# Mutating a minibinder against an F5/8 type C domain-containing protein

The target is an F5/8 type C domain-containing protein from Actinomycetes.

Target sequence: MPSSTLHLIENCFVTDSSGCHRYDFWNEQALFDGRPDTGWCPPSRTEPFTEYLDIDLGSVCTPVRIRIQRRPAPKVSTGFPPILCVVAFPDGQPPRTVLSEEDIQAPAGGWWEHDLEPVPTRRLRLEAPNRIQRPNGTYVLQFMQLQLLEQ

Starting binder sequence: MTEAEKKMENASPEQKERLAKATLEAVGEEAKFDPEKVVEAIREIFGPEVDFVAIAFVVGVLGKALDPEKLDKVLEQLADYFHDDVKEVKEYLN

This is the structural model for those sequences.
Amino acid sequence: MPSSTLHLIENCFVTDSSGCHRYDFWNEQALFDGRPDTGWCPPSRTEPFTEYLDIDLGSVCTPVRIRIQRRPAPKVSTGFPPILCVVAFPDGQPPRTVLSEEDIQAPAGGWWEHDLEPVPTRRLRLEAPNRIQRPNGTYVLQFMQLQLLEQ
Amino acid sequence: MTEAEKKMENASPEQKERLAKATLEAVGEEAKFDPEKVVEAIREIFGPEVDFVAIAFVVGVLGKALDPEKLDKVLEQLADYFHDDVKEVKEYLN
Repeated sequence: MPSSTLHLIENCFVTDSSGCHRYDFWNEQALFDGRPDTGWCPPSRTEPFTEYLDIDLGSVCTPVRIRIQRRPAPKVSTGFPPILCVVAFPDGQPPRTVLSEEDIQAPAGGWWEHDLEPVPTRRLRLEAPNRIQRPNGTYVLQFMQLQLLEQ
Repeated sequence: MTEAEKKMENASPEQKERLAKATLEAVGEEAKFDPEKVVEAIREIFGPEVDFVAIAFVVGVLGKALDPEKLDKVLEQLADYFHDDVKEVKEYLN
């Protein structure tokens, strides 16, 4: 099976989230604009907090791979979360966890990517515990791009 | 050497002067600093892929011409814009 023939799901948009830092630079829809210099950052938290995104894929499709870009800022804490869970919502069936990973890493500006359990769905929910604490004691999460791929 | 330092060293004298002017004009009057205008001005000169670290480096170089209080306020506003810890930014610039 040639896995190199994956295609980007092009009509993704965020329908709900755990919020955004107040500037337009950081918002959920920037995850899908193809720009590595914009992205999503929820507000700072003073305690650990599970950040989330609800994503509409534009149609029912079967996502098989996820790719997430870390902010290209190697000298500061950028909040790339070490834990990620992705849930699919197949019609007429209970939600299904299609990814549950720990110890996630990516280099600054680089991508982390992983296979997903193939489940037909129009909606995905992404959950990320915000466990990166900065020297000032706040917790942060920052993603620059998010890509979902289908066969 | 960082990508910001390389870009600044390789910039022409004209580019450096335009950047300094754009940064100072974007700061405006003391009560009207707008971090988005500083970011946009720098990106117009160096392209849209200039990240916060590059912007902070450019501001730090220009800060030799600003009084310390104004420079400190500019760095705090840029760190808030990029949702960074200003202590980490200042440590990086030193």

All structures and binding effects described here are predictions, and none has been measured.

## Trial 1: D85->R

Problem: If the D85->R variant were made, would it lose grip on the target?

Solution: Yes, its predicted grip loosens. Binder loop residue D85 rests against target N136 and hydrogen-bonds to its backbone. The variant cannot be placed reliably, but a long, positive arginine may fit poorly where a short acid sits. The parent sequence, meaning the best design so far, remains the starting binder.

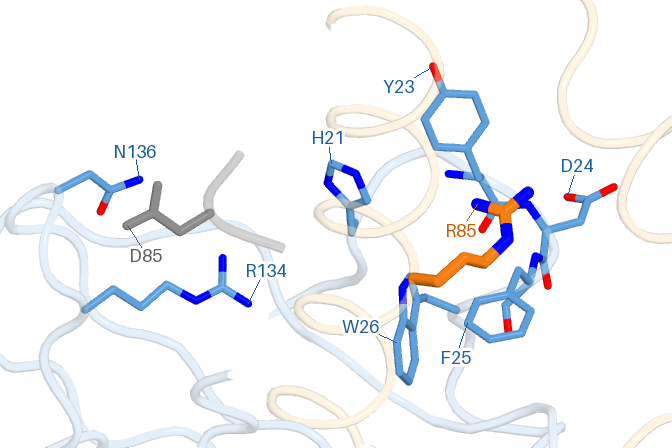
D85->R overlaid on the parent pose near target R134 and N136, with the old side chain gray, the new one orange and target residues blue. Only one of the repeated predictions is pictured each time, with dashes for its possible hydrogen bonds; a bond that most other predictions lack is treated as absent in the text.

## Trial 2: F82->H + E88->R

Problem: Does F82->H + E88->R make this a weaker binder?

Solution: Yes, it is predicted to be weaker. Binder F82, in helix 5, lies against target F25 and makes backbone hydrogen bonds to W26 and R71. Binder E88, in helix 6, touches target V76, S77 and P135 and hydrogen-bonds to S77. Either the more polar ring or the reversed charge could be responsible, and the new contacts are uncertain. Neither mutation is kept.

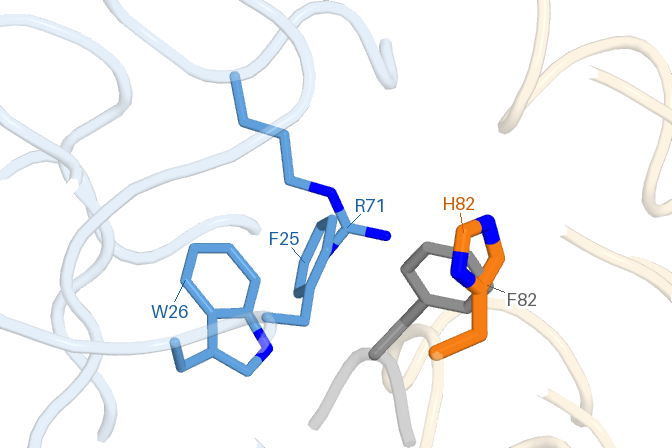
F82->H overlaid on the parent pose near target F25, W26 and R71.

## Trial 3: Y81->F

Problem: Where does the Y81->F variant stand relative to the parent sequence?

Solution: About level in predicted binding. Binder Y81, in helix 5, meets the rings of target Y23 and F25. Phenylalanine lacks only the hydroxyl, which suggests that this group adds little here, though no dependable pose confirms it. The parent sequence stays.

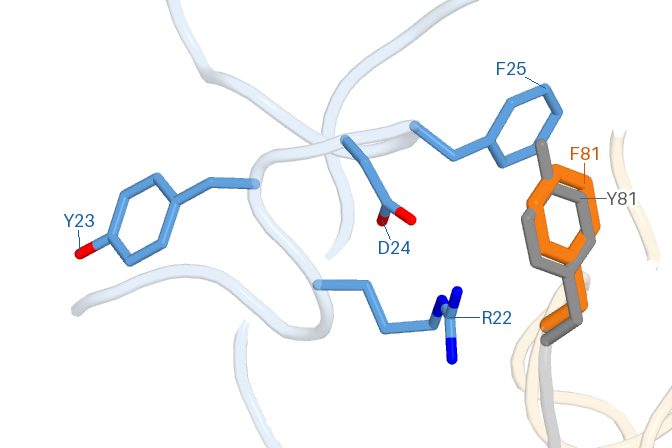
Y81->F beside target Y23 and F25.

## Trial 4: Y81->F + D84->L

Problem: Would a variant carrying Y81->F + D84->L lose its hold on the target?

Solution: No, its modelled hold tightens. Binder F81 still touches target Y23 and F25 and adds a backbone hydrogen bond to W26. In the binder loop, position 84 trades salt bridges with target R71 and R134 for packing against R71 and V76. Binder F82 loses its bond to target W26, and binder H83 its packing against target S44.

Since Y81->F alone changes little, the gain may come from leucine's nonpolar contacts or from the combination. Both mutations enter the parent sequence.

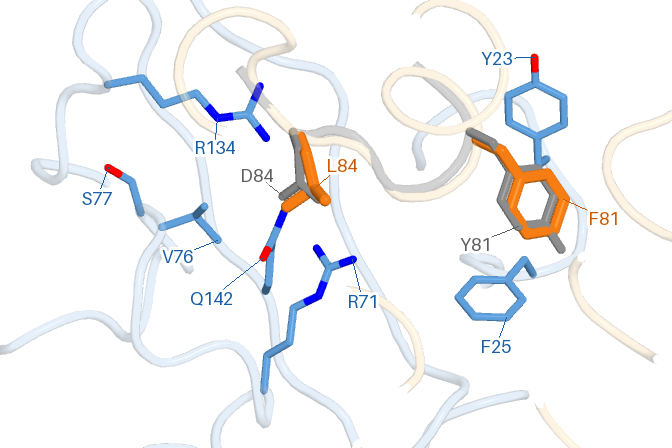
Y81->F + D84->L among target Y23, F25, R71, V76 and R134.

## Trial 5: H83->T + E88->K

Problem: Does H83->T + E88->K weaken binding?

Solution: Yes, computed binding is far weaker. Binder loop residue H83 nestles among target H21, W26, C41 and V140, hydrogen-bonds to S44, and makes backbone bonds to R134 and Q142. Threonine is probably too small to fill that space, while lysine cannot accept hydrogen bonds from target S77 as glutamate can. With two mutations and no trustworthy pose, the cost cannot be divided between them. Both are dropped.

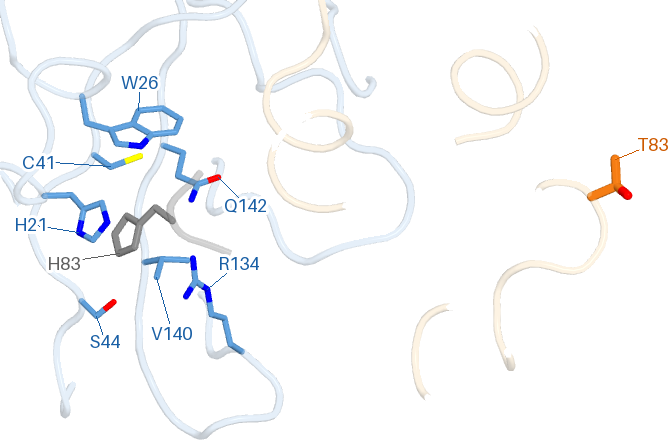
H83->T overlaid on the parent pose among target H21, W26, C41 and S44.

## Trial 6: R43->E + L84->I

Problem: How does R43->E + L84->I compare with the parent sequence?

Solution: It falls far behind in predicted binding. Binder R43, in helix 3, touches target F25 and forms a salt bridge and a hydrogen bond with D37, despite the positive R35 nearby. Glutamate could repel target D37, and isoleucine's different branching could disturb the fit against target R71 and V76. The variant's placement is unresolved, and neither mutation can be singled out or is carried forward.

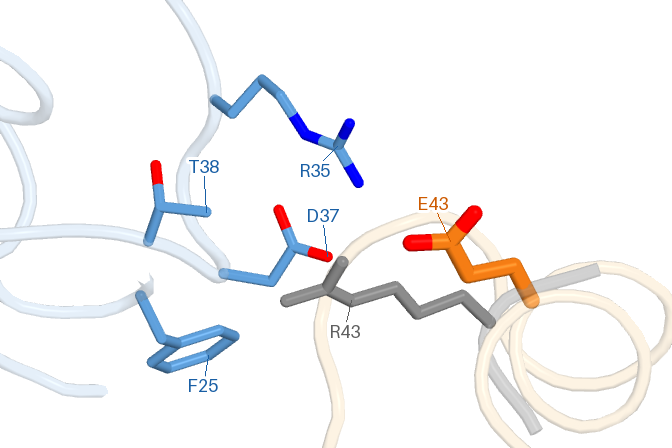
R43->E overlaid on the parent pose near target F25, R35 and D37.

## Trial 7: F52->N + L84->D

Problem: If the F52->N + L84->D variant were made, would its grip slacken?

Solution: Yes, a looser grip is expected. Binder F52, in helix 4, and L84 both touch target V76. Making both polar plausibly removes nonpolar cover from that valine, although the new contacts and each mutation's share are unknown. The parent sequence is unchanged.

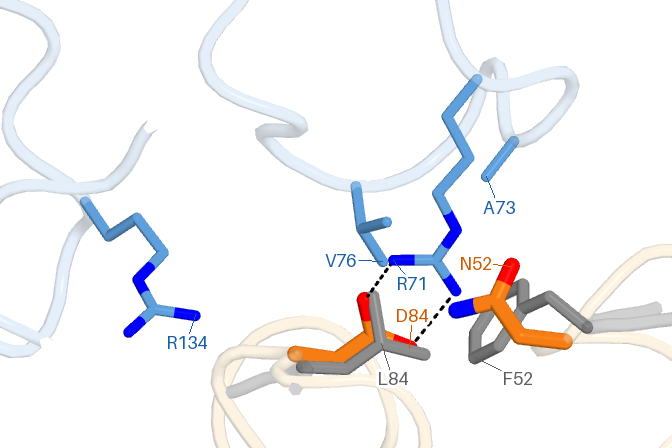
F52->N + L84->D with target R71, A73, V76 and R134.

## Trial 8: D85->Y

Problem: Does D85->Y make the design a weaker binder?

Solution: Yes, much weaker in the prediction, so it is set aside. No reliable model shows whether tyrosine keeps the aspartate's hydrogen bond to target N136. Since arginine also loses ground, this binder loop position seems to favor a short side chain, a negative charge or both.

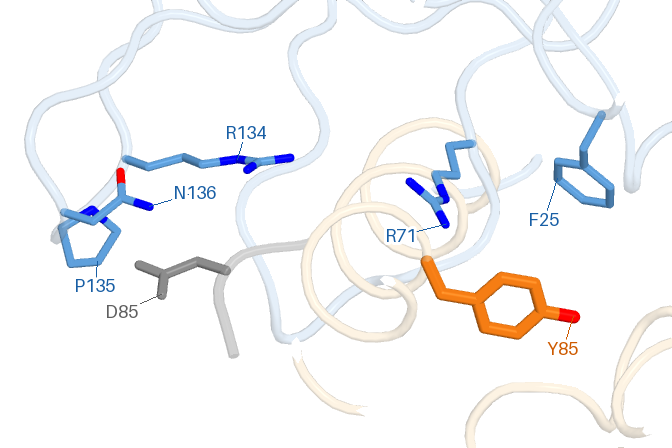
D85->Y overlaid on the parent pose near target R134, P135 and N136.

## Trial 9: R43->V

Problem: Where does R43->V place the binder relative to the parent sequence?

Solution: Behind it in computed binding, so arginine stays. Valine is short and uncharged and cannot reproduce the salt bridge to target D37. That loss is a likely cause, although the variant's pose is uncertain.

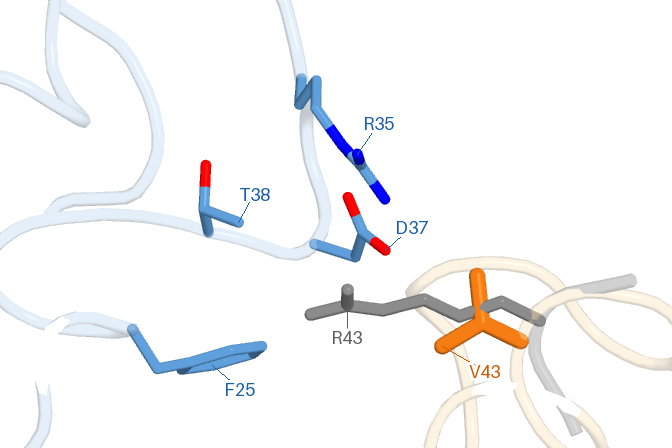
R43->V overlaid on the parent pose beside target F25, R35 and D37.

## Trial 10: D51->R

Problem: Would the D51->R variant lose grip on the target?

Solution: Yes, its predicted grip loosens greatly, and the mutation is discarded. Binder D51, in helix 4, has no consistent contact with the target, and the variant cannot be positioned with confidence. The contacts do not explain this result.

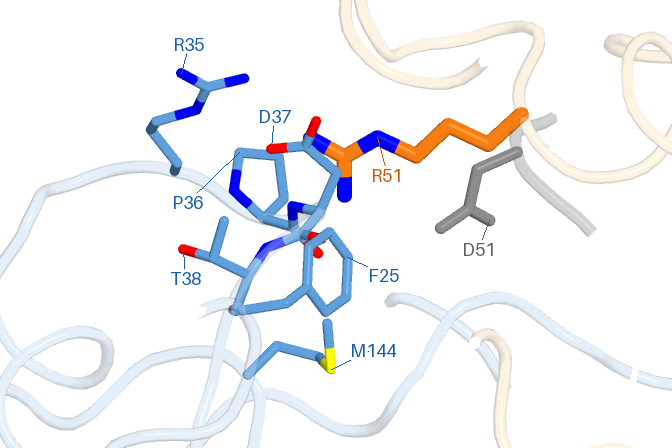
D51->R overlaid on the parent pose near target R35, P36 and D37.

## Trial 11: R43->D

Problem: Is the binder weaker with R43->D?

Solution: Yes, it is modelled as far weaker, and the parent sequence stands. No clear pose emerges, but an acid replaces the salt-bridge partner of target D37. Neutral valine costs less, and the pair containing glutamate also falls far behind, which suggests that repulsion adds to the loss of the bridge.

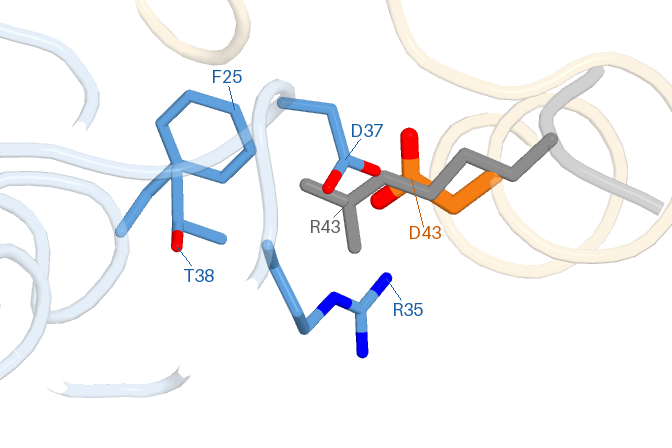
R43->D overlaid on the parent pose beside target R35, D37 and T38.

## Trial 12: D51->V

Problem: Where does the D51->V variant rank against the parent sequence?

Solution: Far ahead in predicted binding. Where aspartate has no steady partner, binder V51 sits against target D37. The binder shifts, and its F52 gains contacts with target W26, D37 and R71. Binder F82 and Y92 lose their packing against target F25 and K75, respectively.

A compact, neutral residue may let helix 4 settle beside target D37. Removing the negative charge is probably only part of the reason, since bulky arginine does that too. V51 joins the parent sequence.

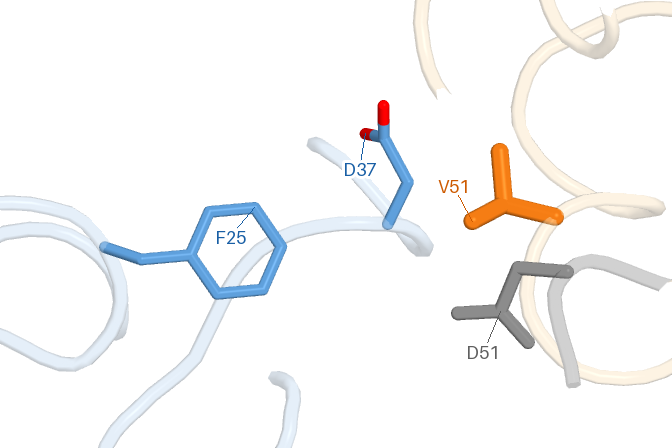
D51->V with target F25 and D37.

## Trial 13: E88->N

Problem: If E88->N were introduced, would the binder's hold loosen?

Solution: Yes, its computed hold loosens sharply. Asparagine still touches target V76, but loses P135 and the hydrogen bonds to the side chain and backbone of S77. Elsewhere, binder F82 switches a backbone bond from target R71 to Q142. Glutamate's reach and charge appear to suit this target loop, and E88 is retained.

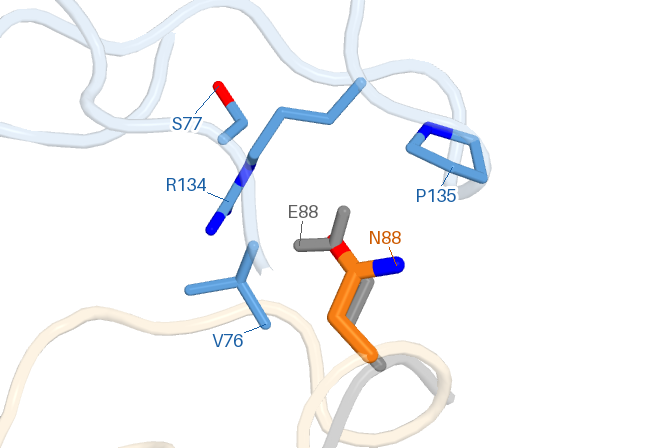
E88->N near target V76, S77 and P135.

## Trial 14: F81->Y

Problem: Does F81->Y make this a weaker binder?

Solution: Yes, predicted binding weakens, so F81 stays. Either ring touches target F25, and the backbone bond to target W26 persists. Binder P48 loses target P36, while binder F82, K87 and Y92 gain contacts, so no clear cause stands out. The two rings are about level in trial 3, suggesting that the hydroxyl's cost depends on the rest of the design.

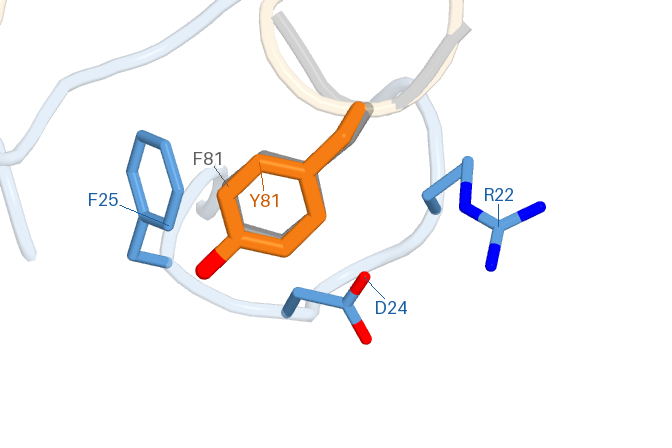
F81->Y beside target R22, D24 and F25.

## Trial 15: P48->F

Problem: How does the P48->F variant stand against the parent sequence?

Solution: Far behind in modelled binding. Binder P48, in helix 4, rests on target P36 and D37, whereas phenylalanine reaches W26, D37, P72 and M144. Binder V39 and R43 gain packing, but R43 loses its salt bridge, V51 leaves target D37, and binder F52 leaves target W26. The large ring seems to displace more useful interactions than it supplies. Proline is kept.

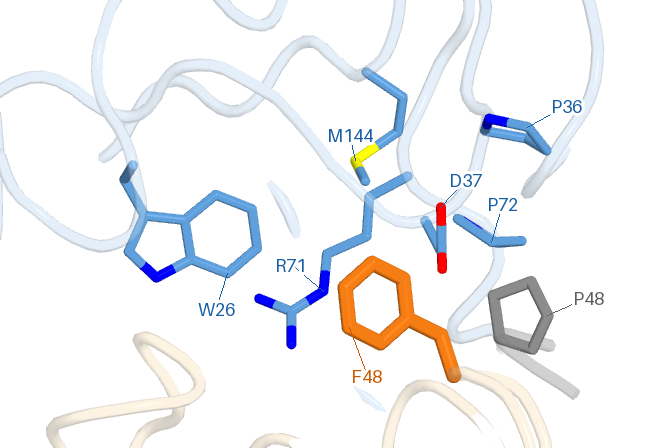
P48->F near target W26, D37, P72 and M144, with the old binder overlaid on the new pose.

## Trial 16: F52->H

Problem: Would F52->H cost the binder some of its grip?

Solution: No, its grip is predicted to tighten. Histidine keeps phenylalanine's contacts with target F25, W26, D37, R71, P72 and M144, and adds hydrogen bonds to R71 and the D37 backbone. Binder V53 also gains target P72. A polar ring probably suits this mixture of nonpolar surface and hydrogen-bonding groups. H52 enters the parent sequence.

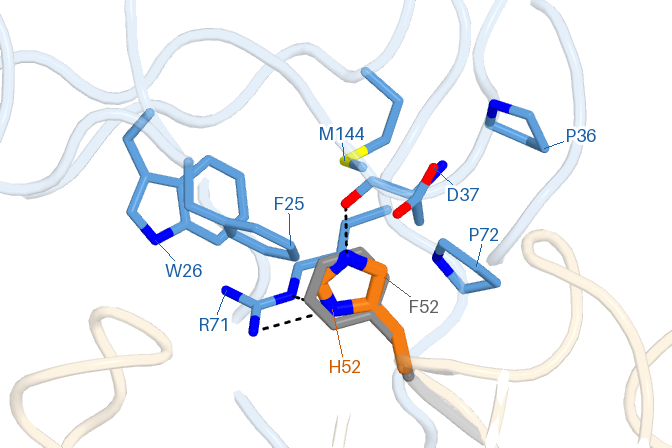
F52->H among target F25, W26, D37, R71, P72 and M144.

## Trial 17: K87->L

Problem: Does K87->L weaken the binder?

Solution: No, expected binding is about the same. Binder K87, in helix 6, touches target P135, and leucine touches both P135 and N136. Either side chain's carbon atoms seem adequate for this contact. The parent sequence keeps lysine.

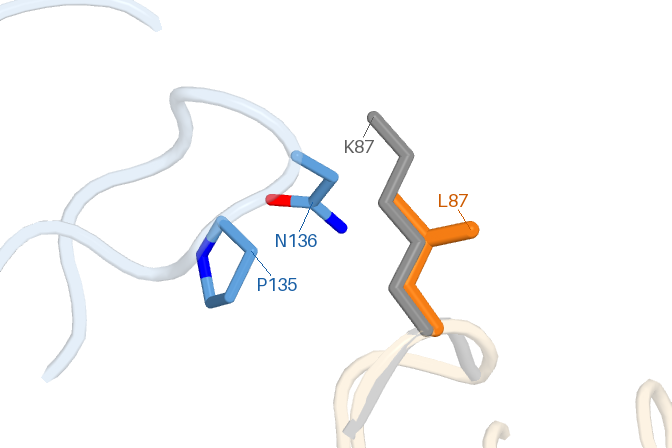
K87->L beside target P135 and N136.

## Trial 18: L84->D

Problem: Where does L84->D leave the binder relative to the parent sequence?

Solution: Ahead in predicted binding, and the mutation is kept. Aspartate replaces packing against target R71 with a salt bridge while still touching V76. Binder F82 gains a backbone bond to target Q142, and binder Y92 meets target P74.

Trials 4 and 7 favor the leucine-bearing designs, but each changes a second residue and precedes the shift in pose. The preference here may therefore depend on the surrounding interface.

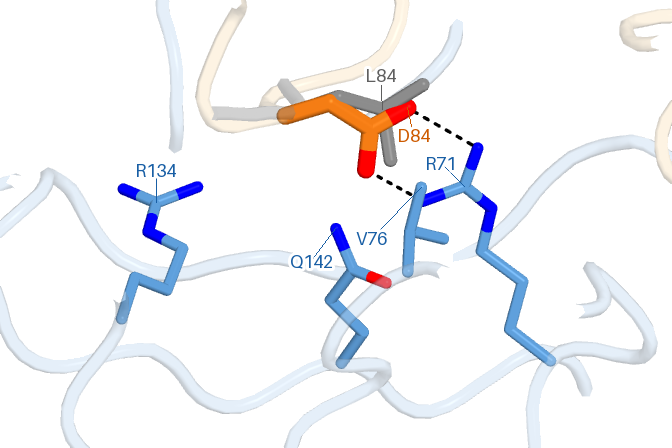
L84->D with target R71, V76, R134 and Q142.

## What the target wants from a binder

The best design overall carries D51->V + F52->H + Y81->F and is predicted to bind far better than the start, with a confidently modelled interface.

Final binder sequence: MTEAEKKMENASPEQKERLAKATLEAVGEEAKFDPEKVVEAIREIFGPEVVHVAIAFVVGVLGKALDPEKLDKVLEQLADFFHDDVKEVKEYLN

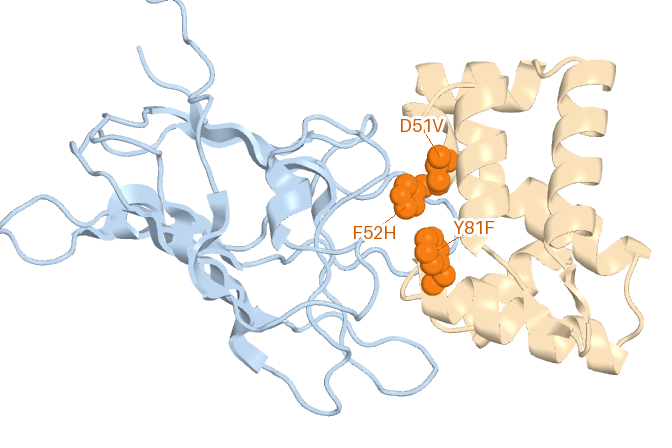
The final complex, with the target pale blue, the binder pale orange and the side chains that differ from the start as orange spheres.

Around target D37, the predictions favor a long, positive arginine at binder position 43, a compact proline at 48, a small, neutral valine at 51, and a histidine at 52 that both packs and hydrogen-bonds.

They also favor phenylalanines at binder positions 81 and 82 against target F25, and histidine at 83 among target H21, W26, C41 and S44, although 82 and 83 are only changed alongside other mutations. Binder acids complete the interface: D84 pairs with target R71 in the final pose, D85 meets target N136, and the longer E88 reaches target S77. Binder position 87 accepts lysine or leucine.

The predictions argue against giving the binder an acid at 43, a large ring at 48, aspartate or arginine at 51, bulky residues at 85, or a shorter, neutral side chain at 88. Extra packing is not expected to help when it displaces existing salt bridges and neighboring contacts.